Side-chain swaps in a minibinder against a probable inosine/xanthosine triphosphatase

The target was a probable inosine/xanthosine triphosphatase from a Theionarchaea archaeon.

Target sequence: MLISVGSKNPVKVRAVVEATRNVWPHVDVVAVEISGGVSEQPTSDREAITGAAYRAQMSLDGTDADMGVGLEGFIADTEYGMFASCWVVIRDRKGCTGIGGGGKLLLPERVAAEVRSGKELGPVIDELLGECNTKQKQGAVGTFTQNLITRQAAFEHSVILALAPFIAPDYYP

Starting binder sequence: MTLEEYFEEAERLIEEGYPYEEEIEDDDDVELVYIFVYGPDYDPDYDYDDDDVALVVVARYRPRRR

This is the structural model for those sequences.
């Protein structure tokens, strides 16, 4: 099984490898850069799923892979507050599509206010933490859970959910 | 590009002195290899959000027994 990931971000690629390595006897993973047609910070489920689907398809089309994977982190503002989450889309060459959603992290209101003003989430968290000399940031989920859930683990869960049509195909016509 | 071409490109860049991470998980029957090759300005202490962080990324299982 050859899987192409539509991102060269090591956190996202490791999440795909860890989610898939025990599903098939042989799993090989490559990553491709996807440019154009995607937003840097999606702000809705629709935008995130659309971006992830585009990445999955482009990574499939650009390689000899059996499956393409797209992963998108996103922000959604709701009546209950602003949430950080992700979507994962997986496609094969037969046109089968898996979609998996990530957990929802309620952002601190002071962070949400900055993001509503037009700032990107990453820079807002950097400023909040005052991390001039940090070894590594762990995204919103790692930061606000004290790494009880790492950014990699959050994506890994979503990849596993997106795998469902491929590992339980009898339930997905 | 084929899987072997990805490994060959990774090895070439490593020999040229590009920063990289290589992880090997190894047992009697299987080896899992991750290789991430980065640009010269890569900071290993920073968690990038970007999707173009690495130059080459490849991972595979390799059976040890025939």
């Amino acid at each position: 099984m050859l899987i192409s990931v539509g991102s060269k971000n090591p956190v996202k690629v490791r999440a795909v490898v860890e989610a898939t390595r025990n599903v098939w006897p042989h799993v090989d993973v490559v990553a491709v850069e996807i440019s154009g047609g995607v937003s840097e910070q999606p702000t809705s489920d629709r935008e995130a799923i659309t971006g992830a689907a585009y990445r999955a398809q482009m990574s499939l089309d650009g390689t000899d892979a059996d499956m393409g994977v797209g992963l998108e982190g996103f922000i959604a503002d709701t009546e209950y507050g602003m949430f950080a989450s992700c979507w994962v889309v997986i496609r094969d060459r037969k046109g089968c599509t898996g979609i998996g959603g990530g957990g929802k992290l309620l952002l601190p209101e002071r962070v949400a206010a900055e993001v509503r003003s037009g700032k990107e989430l990453g820079p807002v968290i950097d400023e909040l933490l005052g991390e001039c000399n940090t070894k590594q940031k762990q995204g919103a989920v790692g930061t606000f859970t004290q790494n009880l859930i790492t950014r990699q683990a959050a994506f890994e869960h979503s990849v596993i959910l997106a795998l469902a049509p491929f590992i339980a195909p009898d339930y997905y016509p | 590009m084929t899987l072997e071409e990805y490994f060959e490109e990774a090895e070439r860049l490593i020999e040229e002195g590009y920063p990289y991470e290589e992880e090997i998980e190894d047992d009697d029957d299987v080896e899992l290899v991750y290789i991430f090759v980065y640009g010269p300005d890569y900071d290993p202490d920073y968690d990038y959000d970007d999707d173009d962080v690495a130059l080459v990324v490849v991972a595979r299982y390799r059976p040890r027994r025939r």

All structures and outcomes here were computed, and none was checked by experiment.

The first candidate combined p.Leu3Tyr and p.Tyr61Lys, and it came out behind the starting design in the prediction. Binder Leu3, in the helix, had rested against target Asp28. Binder Tyr61, in the third strand, had lain against target Arg21, His26 and Val27, hydrogen bonding to the arginine. A lysine there may have been repelled by Arg21, but the new complex was too uncertain to tell. The starting design remained the incumbent, the best design so far and the base for further swaps.

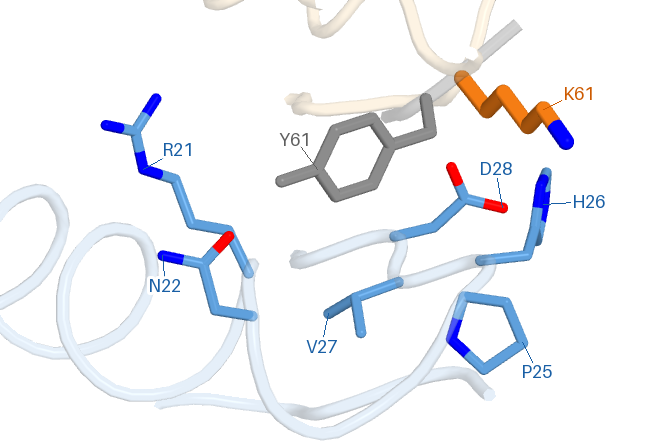
The p.Tyr61Lys swap, with the old side chain gray, the new one orange, and target residues including Arg21, His26 and Val27 blue. Each close-up shows one of several predicted models, with close polar atoms joined by dashes; the text counts only contacts that most of the models share.

With p.Ala54Val and p.Leu55Asp, predicted binding was about the same, and the incumbent stayed. Both positions, at the entrance to the binder's third strand, made backbone hydrogen bonds to target Lys8 before and after, which probably explained their tolerance of new side chains. The valine also leaned on Lys8, while a few contacts elsewhere disappeared, including the salt bridge from binder Glu21 to target Arg14.

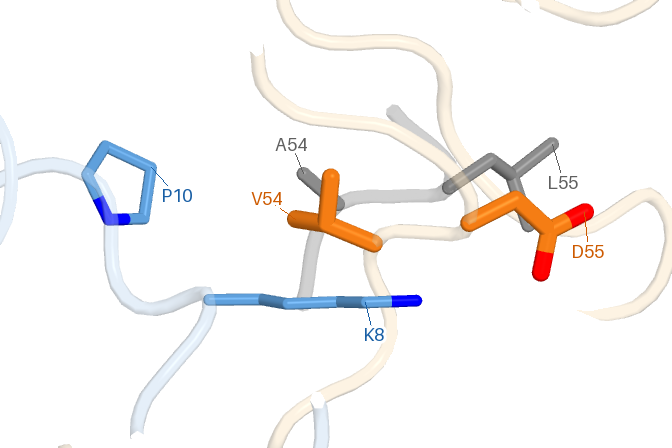
The p.Ala54Val and p.Leu55Asp swaps beside target Lys8 and Pro10.

A candidate carrying p.Tyr34Arg and p.Val53Thr underperformed in silico. In the binder's second strand, Tyr34 had touched target Val17 and hydrogen bonded to target Glu18. Arginine kept the first contact and made the second a salt bridge, but it brought positive charge close to target Arg14. In the binder's long loop, Thr53 largely lost the valine's packing against target Asn9 and Pro10. Either cost could have outweighed the new salt bridge.

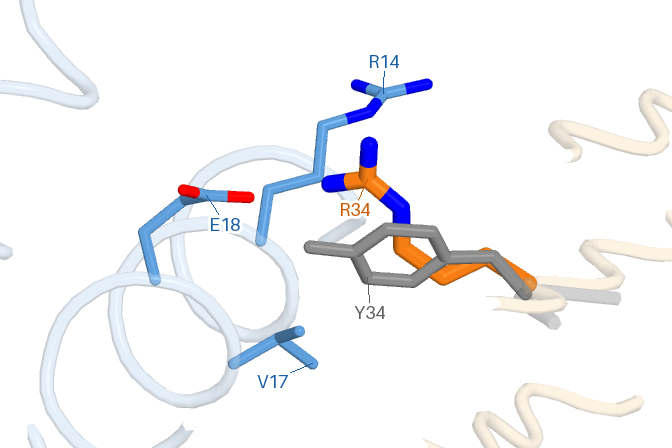
The p.Tyr34Arg swap among target Arg14, Val17 and Glu18.

Predicted binding was weaker after p.Leu3Asn, p.Tyr34Phe, p.Asp45Ala and p.Asp51Ser. Binder Asp51, in the loop, had formed salt bridges with target Lys12 and Arg55, which a neutral serine could not replace. Phenylalanine lacked the tyrosine's hydroxyl for bonding to target Glu18, and asparagine replaced the leucine that met target Asp28. Binder Asp45 had been peripheral. No reliable arrangement emerged to separate these effects.

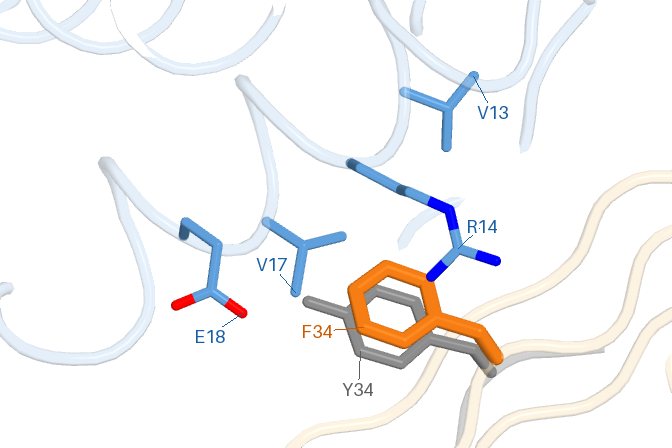
The p.Tyr34Phe swap with target Val13, Arg14, Val17 and Glu18.

The swaps p.Asp49Ser, p.Asp51Ser, p.Asp52Ile and p.Pro63Thr left the next candidate far behind in the prediction. Its placement on the target was unresolved. Binder Asp49 had paired with target Arg151, and binder Asp51 with target Lys12 and Arg55, so stripping the loop of these acids plausibly spoiled its match to a basic surface. Binder Asp52 had sat by target Glu33, while binder Pro63 had no regular partner.

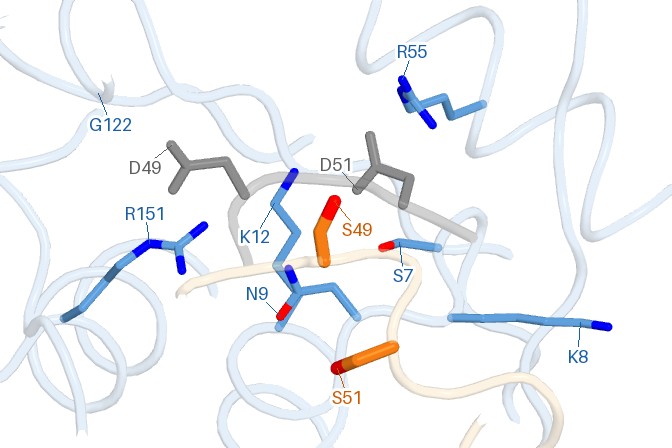
The p.Asp49Ser and p.Asp51Ser swaps, overlaid on the earlier pose, near target Lys12, Arg55 and Arg151.

Together, p.Tyr6Met, p.Phe36Trp, p.Tyr46Asp and p.Tyr48Ser underperformed the incumbent in silico. Binder Phe36, in the second strand, had nestled against target Pro10, Val13 and Arg14, and tryptophan may have been too bulky for that spot. Binder Tyr6 had covered target Val30, whereas the two loop tyrosines had made only glancing or backbone contacts. Without a dependable model of the new complex, the cause remained open.

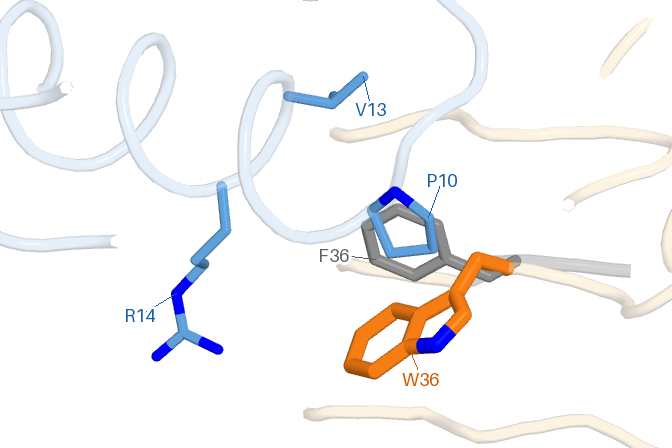
The p.Phe36Trp swap facing target Pro10, Val13 and Arg14.

Pairing p.Phe36Val with p.Asp52Asn weakened predicted binding. The valine reached only target Pro10, giving up Val13 and Arg14. Binder Asn52 removed a negative charge from beside target Glu33 but held no lasting contact. The binder shifted, and its Val56 gained contacts with target Val13 and Ala31 while its Glu21 lost target Arg14. The missing aromatic ring seemed the likelier cost, though it was not tested alone.

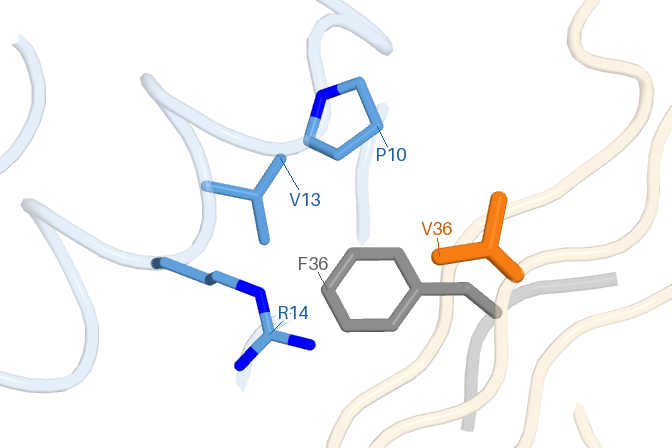
The p.Phe36Val swap beside target Pro10, Val13 and Arg14.

The candidate with p.Glu21Phe, p.Glu25Arg, p.Leu32Ile and p.Ala59Lys came out far behind in the prediction. In the binder's first strand, Glu21 and Glu25 had formed salt bridges with target Arg14 and Arg21, respectively. Binder Leu32 had also touched Arg21, and binder Ala59 had paired its backbone with target Val29. The candidate could not be placed with confidence, perhaps because it removed acids and added bases near these arginines.

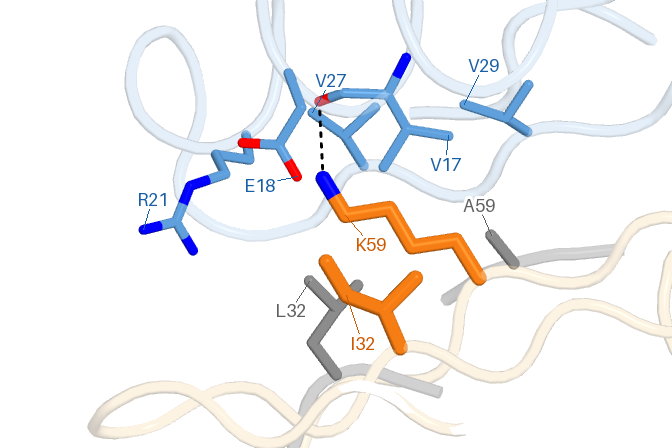
The p.Ala59Lys and p.Leu32Ile swaps near target Val17, Arg21 and Val29.

Introducing p.Leu3Arg, p.Asp47Trp, p.Ala54Gln and p.Tyr61Trp gave weaker predicted binding. Binder Asp47 had lain against target Lys137 and paired with target Arg151, and tryptophan offered bulk but no charge to that basic pair. The other swaps altered the residues meeting target Asp28, Lys8 and Arg21. The resulting geometry was too doubtful to show which change mattered.

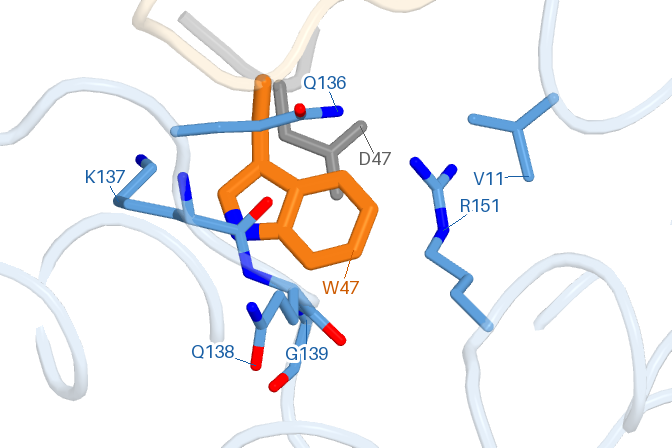
The p.Asp47Trp swap, overlaid on the earlier pose, near target Lys137 and Arg151.

A candidate with p.Phe36Ile and p.Tyr46Leu underperformed in silico. No clear binding mode emerged. Binder Tyr46 had only grazed target Asp126 and Lys137, so suspicion fell mainly on position 36. Isoleucine was still hydrophobic, but its branched shape may have covered target Pro10, Val13 and Arg14 less well than a flat ring.

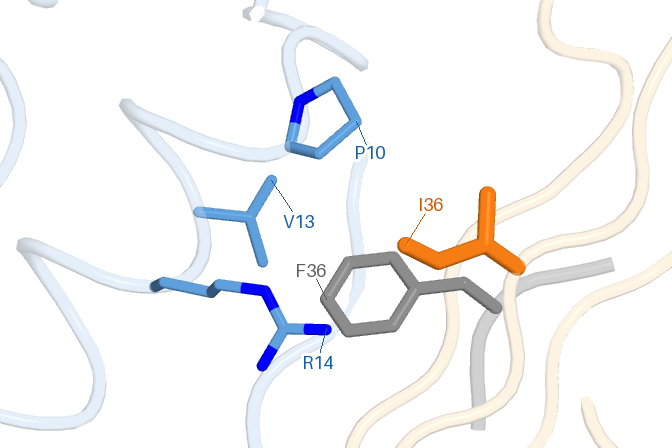
The p.Phe36Ile swap with target Pro10, Val13 and Arg14.

The prediction put p.Asp47Asn with p.Val53Ala roughly level with the incumbent, which was retained. Binder Asn47 lost the salt bridge to target Arg151 and only brushed target Asn133, while binder Ala53 gave up target Asn9 and Pro10. Either those contacts were dispensable, or gains elsewhere compensated, such as a hydrogen bond from binder Asp50 to target Asn9.

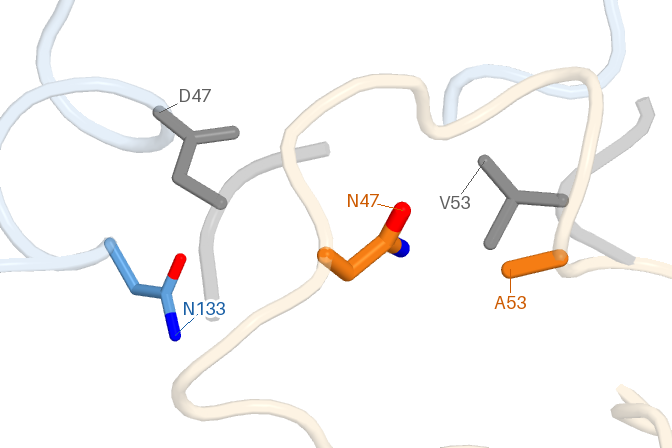
The p.Asp47Asn and p.Val53Ala swaps with target Asn133, the old binder overlaid on the new pose.

Predicted binding was much weaker with p.Phe36Glu and p.Ala59Lys. Glutamate might have paired with target Arg14, but it also put a charge where the ring had covered nonpolar target Pro10 and Val13. Lysine added a long, charged side chain where the binder's third strand paired with target Val29. Both were plausible penalties, although no trustworthy structure was available to support either.

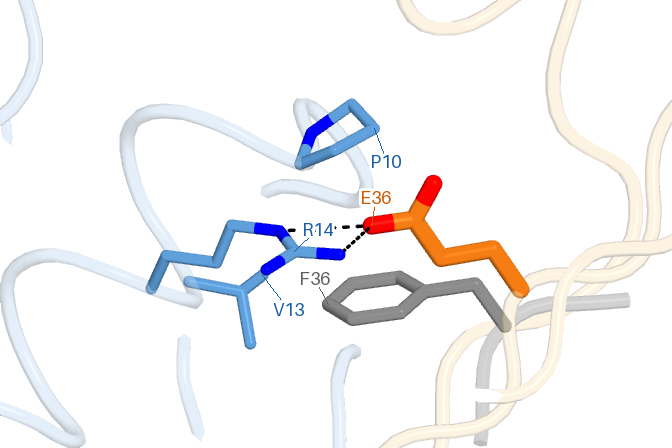
The p.Phe36Glu swap next to target Pro10, Val13 and Arg14.

The set p.Glu25Arg, p.Leu32Phe, p.Tyr34Trp and p.Asp51Glu performed about as well as the incumbent in silico and was not adopted. Binder Arg25 lost the salt bridge to target Arg21, and binder Glu51 traded the aspartate's network with target Ser7, Lys8, Lys12 and Arg55 for a backbone hydrogen bond to target Asn9. Meanwhile, binder Phe32, Trp34 and Tyr38 settled against target Val17, Arg14 and Pro10, respectively. This aromatic packing may have offset the polar losses.

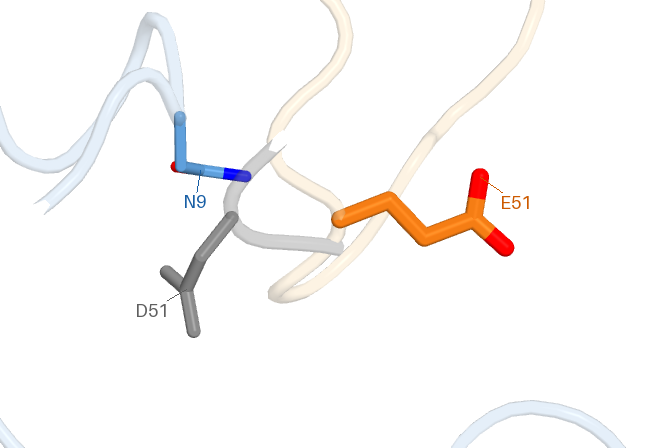
The p.Asp51Glu swap by target Asn9, the old binder overlaid on the new pose.

With p.Phe36Thr and p.Asp50Ala, the candidate fell far behind in the prediction. Its position on the target was ill defined. A small, polar threonine was probably a poor substitute for the ring against target Pro10, Val13 and Arg14. Binder Asp50 had made a backbone hydrogen bond to target Asn9, which alanine could in principle keep, though the swap may have altered the loop's shape.

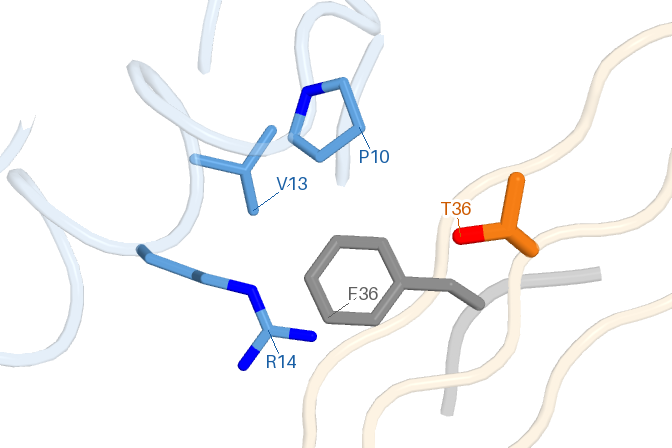
The p.Phe36Thr swap alongside target Pro10, Val13 and Arg14.

The candidate with p.Asp49Glu and p.Pro63Lys outperformed the incumbent in silico by a wide margin, and both swaps were carried forward. Binder Lys63, in the third strand, lay against target Pro25 and formed a backbone hydrogen bond with it, where proline had made no consistent contact. Proline lacks a backbone amide hydrogen, so replacing it plausibly let the strand pairing extend. Binder Glu49 lost the salt bridge to target Arg151 and only skimmed the surface. Position 63 thus offered the clearer explanation, though neither swap was isolated.

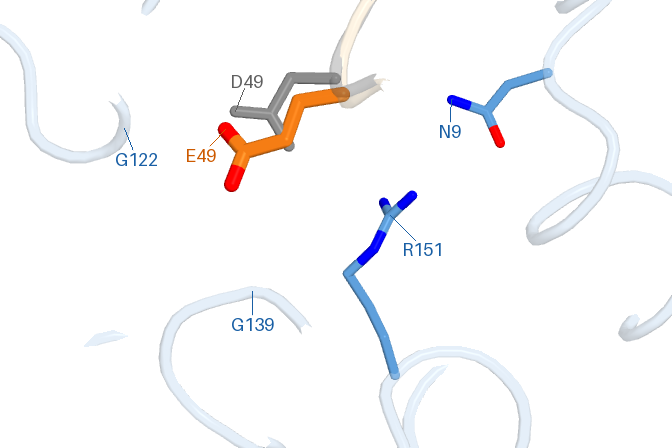
The p.Asp49Glu swap near target Asn9, Gly122 and Arg151.

On the new incumbent, p.Glu25Asp, p.Ala54Lys, p.Arg60Glu and p.Lys63Gln made predicted binding much weaker. Binder Asp25 still paired with target Arg21 but sat near the like charge of target Glu18. Binder Lys54 lost the backbone bond to target Lys8, and binder Gln63 let go of target Pro25, suggesting that merely avoiding proline did not secure that contact. Binder Glu60 gained contacts with target His26, Val27 and Asp28, apparently too little to compensate.

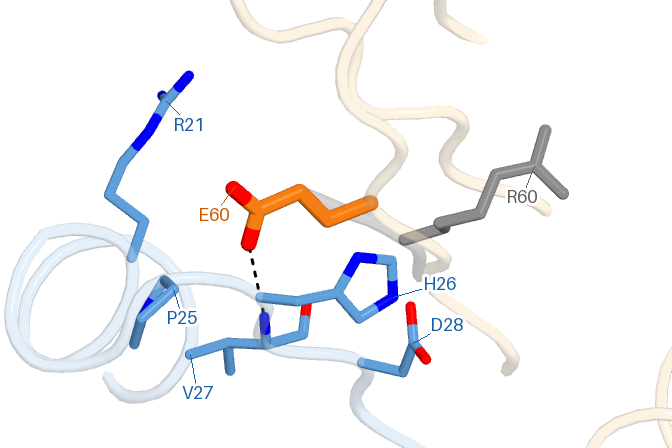
The p.Arg60Glu swap beside target His26, Val27 and Asp28.

The combination of p.Val30Ala, p.Asp52Lys, p.Val53Gly and p.Ala59His greatly underperformed in silico. Binder His59 kept the backbone bond to target Val29 and added contact with target Val17, and binder Lys52 stayed against target Glu33. However, binder Gly53 lost the packing against target Asn9 and Pro10, and binder Ala30 lost a faint touch on target Arg21. The whole binder moved, with its Glu23 and Tyr34 losing contacts to target Arg14. Crowding at position 59 or a floppier loop could have been responsible.

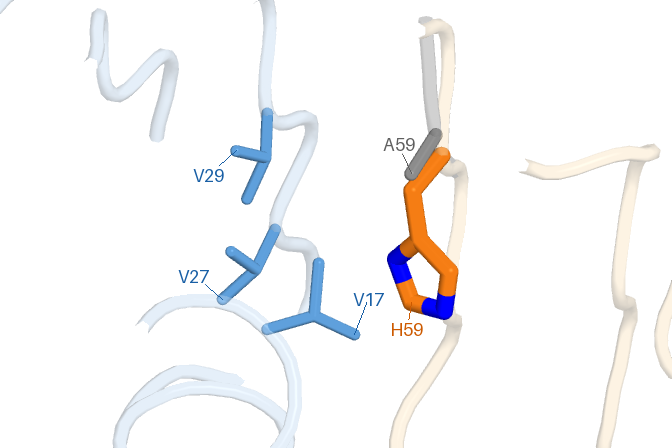
The p.Ala59His swap among target Val17, Val27 and Val29.

A candidate bearing p.Glu23Asp, p.Phe36Leu, p.Glu49Asp and p.Arg60Val came out far behind in the prediction. Binder Glu23 and Phe36 had both engaged target Arg14, so shortening the acid and removing the ring may have undermined the same site twice. Binder Glu49 and Arg60 had made only marginal contacts. The new contacts could not be read reliably.

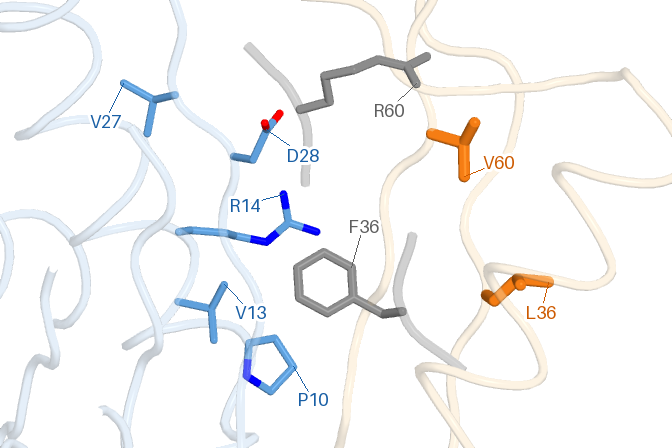
The p.Phe36Leu and p.Arg60Val swaps, overlaid on the earlier pose, with target Pro10, Val13, Arg14, Val27 and Asp28.

With p.Tyr46Glu, p.Glu49Asp, p.Asp52Asn and p.Val58Ile, predicted binding was stronger, and the candidate became the incumbent. Binder Asp49 regained the salt bridge to target Arg151, and binder Asn52 stayed against target Glu33 without the clash of like charges. Binder Glu46 lost the tyrosine's hydrogen bond to target Asp126, while binder Ile58, like the valine, hardly met the target. Elsewhere, binder Met1 and Tyr6 gained contacts with target Gly62 and Thr63, and binder Tyr34 lost its bond to target Glu18. Better charge matching in the loop was a reasonable explanation, but no single swap could be credited.

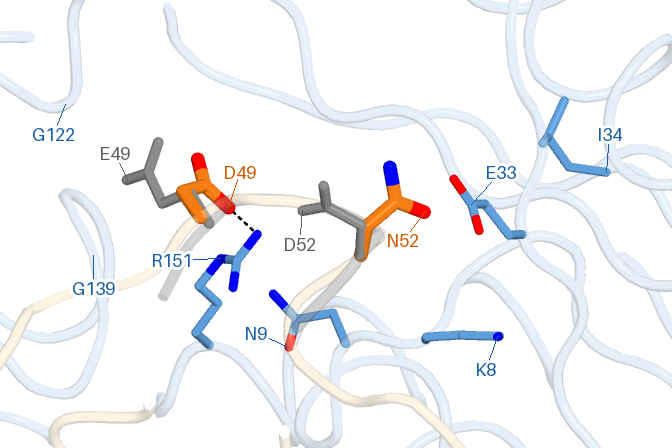
The p.Asp52Asn and p.Glu49Asp swaps near target Lys8, Asn9, Glu33 and Arg151.

That candidate was the best overall, far ahead of the start in the prediction and with a confidently modelled interface. It carried p.Tyr46Glu, p.Asp52Asn, p.Val58Ile and p.Pro63Lys, position 49 having returned to aspartate.

Final binder sequence: MTLEEYFEEAERLIEEGYPYEEEIEDDDDVELVYIFVYGPDYDPDEDYDDDNVALVVIARYRKRRR

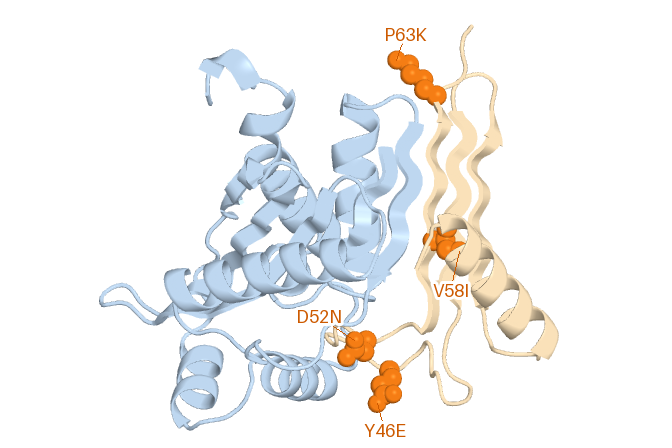
The whole final complex, with the target pale blue, the binder pale orange, and side chains that differ from the start as orange spheres.

The predictions favored a binder whose third strand paired along the target's backbone, with binder Val57, Ala59, Tyr61 and Lys63 bonded to target Ala31, Val29, Val27 and Pro25. The leading designs kept a small residue at 59 and tyrosine at 61, and had lysine in place of proline at 63. Nearby, binder Leu3 and Tyr6 supplied nonpolar and aromatic packing. Against the target's helix, the preferred arrangement was binder Phe36 over target Pro10 and Arg14, an aromatic residue at binder position 34, and binder Glu23 and Glu25 facing target Arg14 and Arg21. In the binder's loop, it was Asp49 toward target Arg151, Asp51 toward target Lys12 and Arg55, and neutral Asn52 beside target Glu33, although the salt bridges from positions 25, 49 and 51 could each be lost without a net cost in some combinations.

The predictions argued against replacing binder Phe36, putting lysine or histidine at 59, or stripping the loop of several acids at once. Every candidate that did so fell behind, but each carried other swaps too, so these remained inferences, best supported at position 36.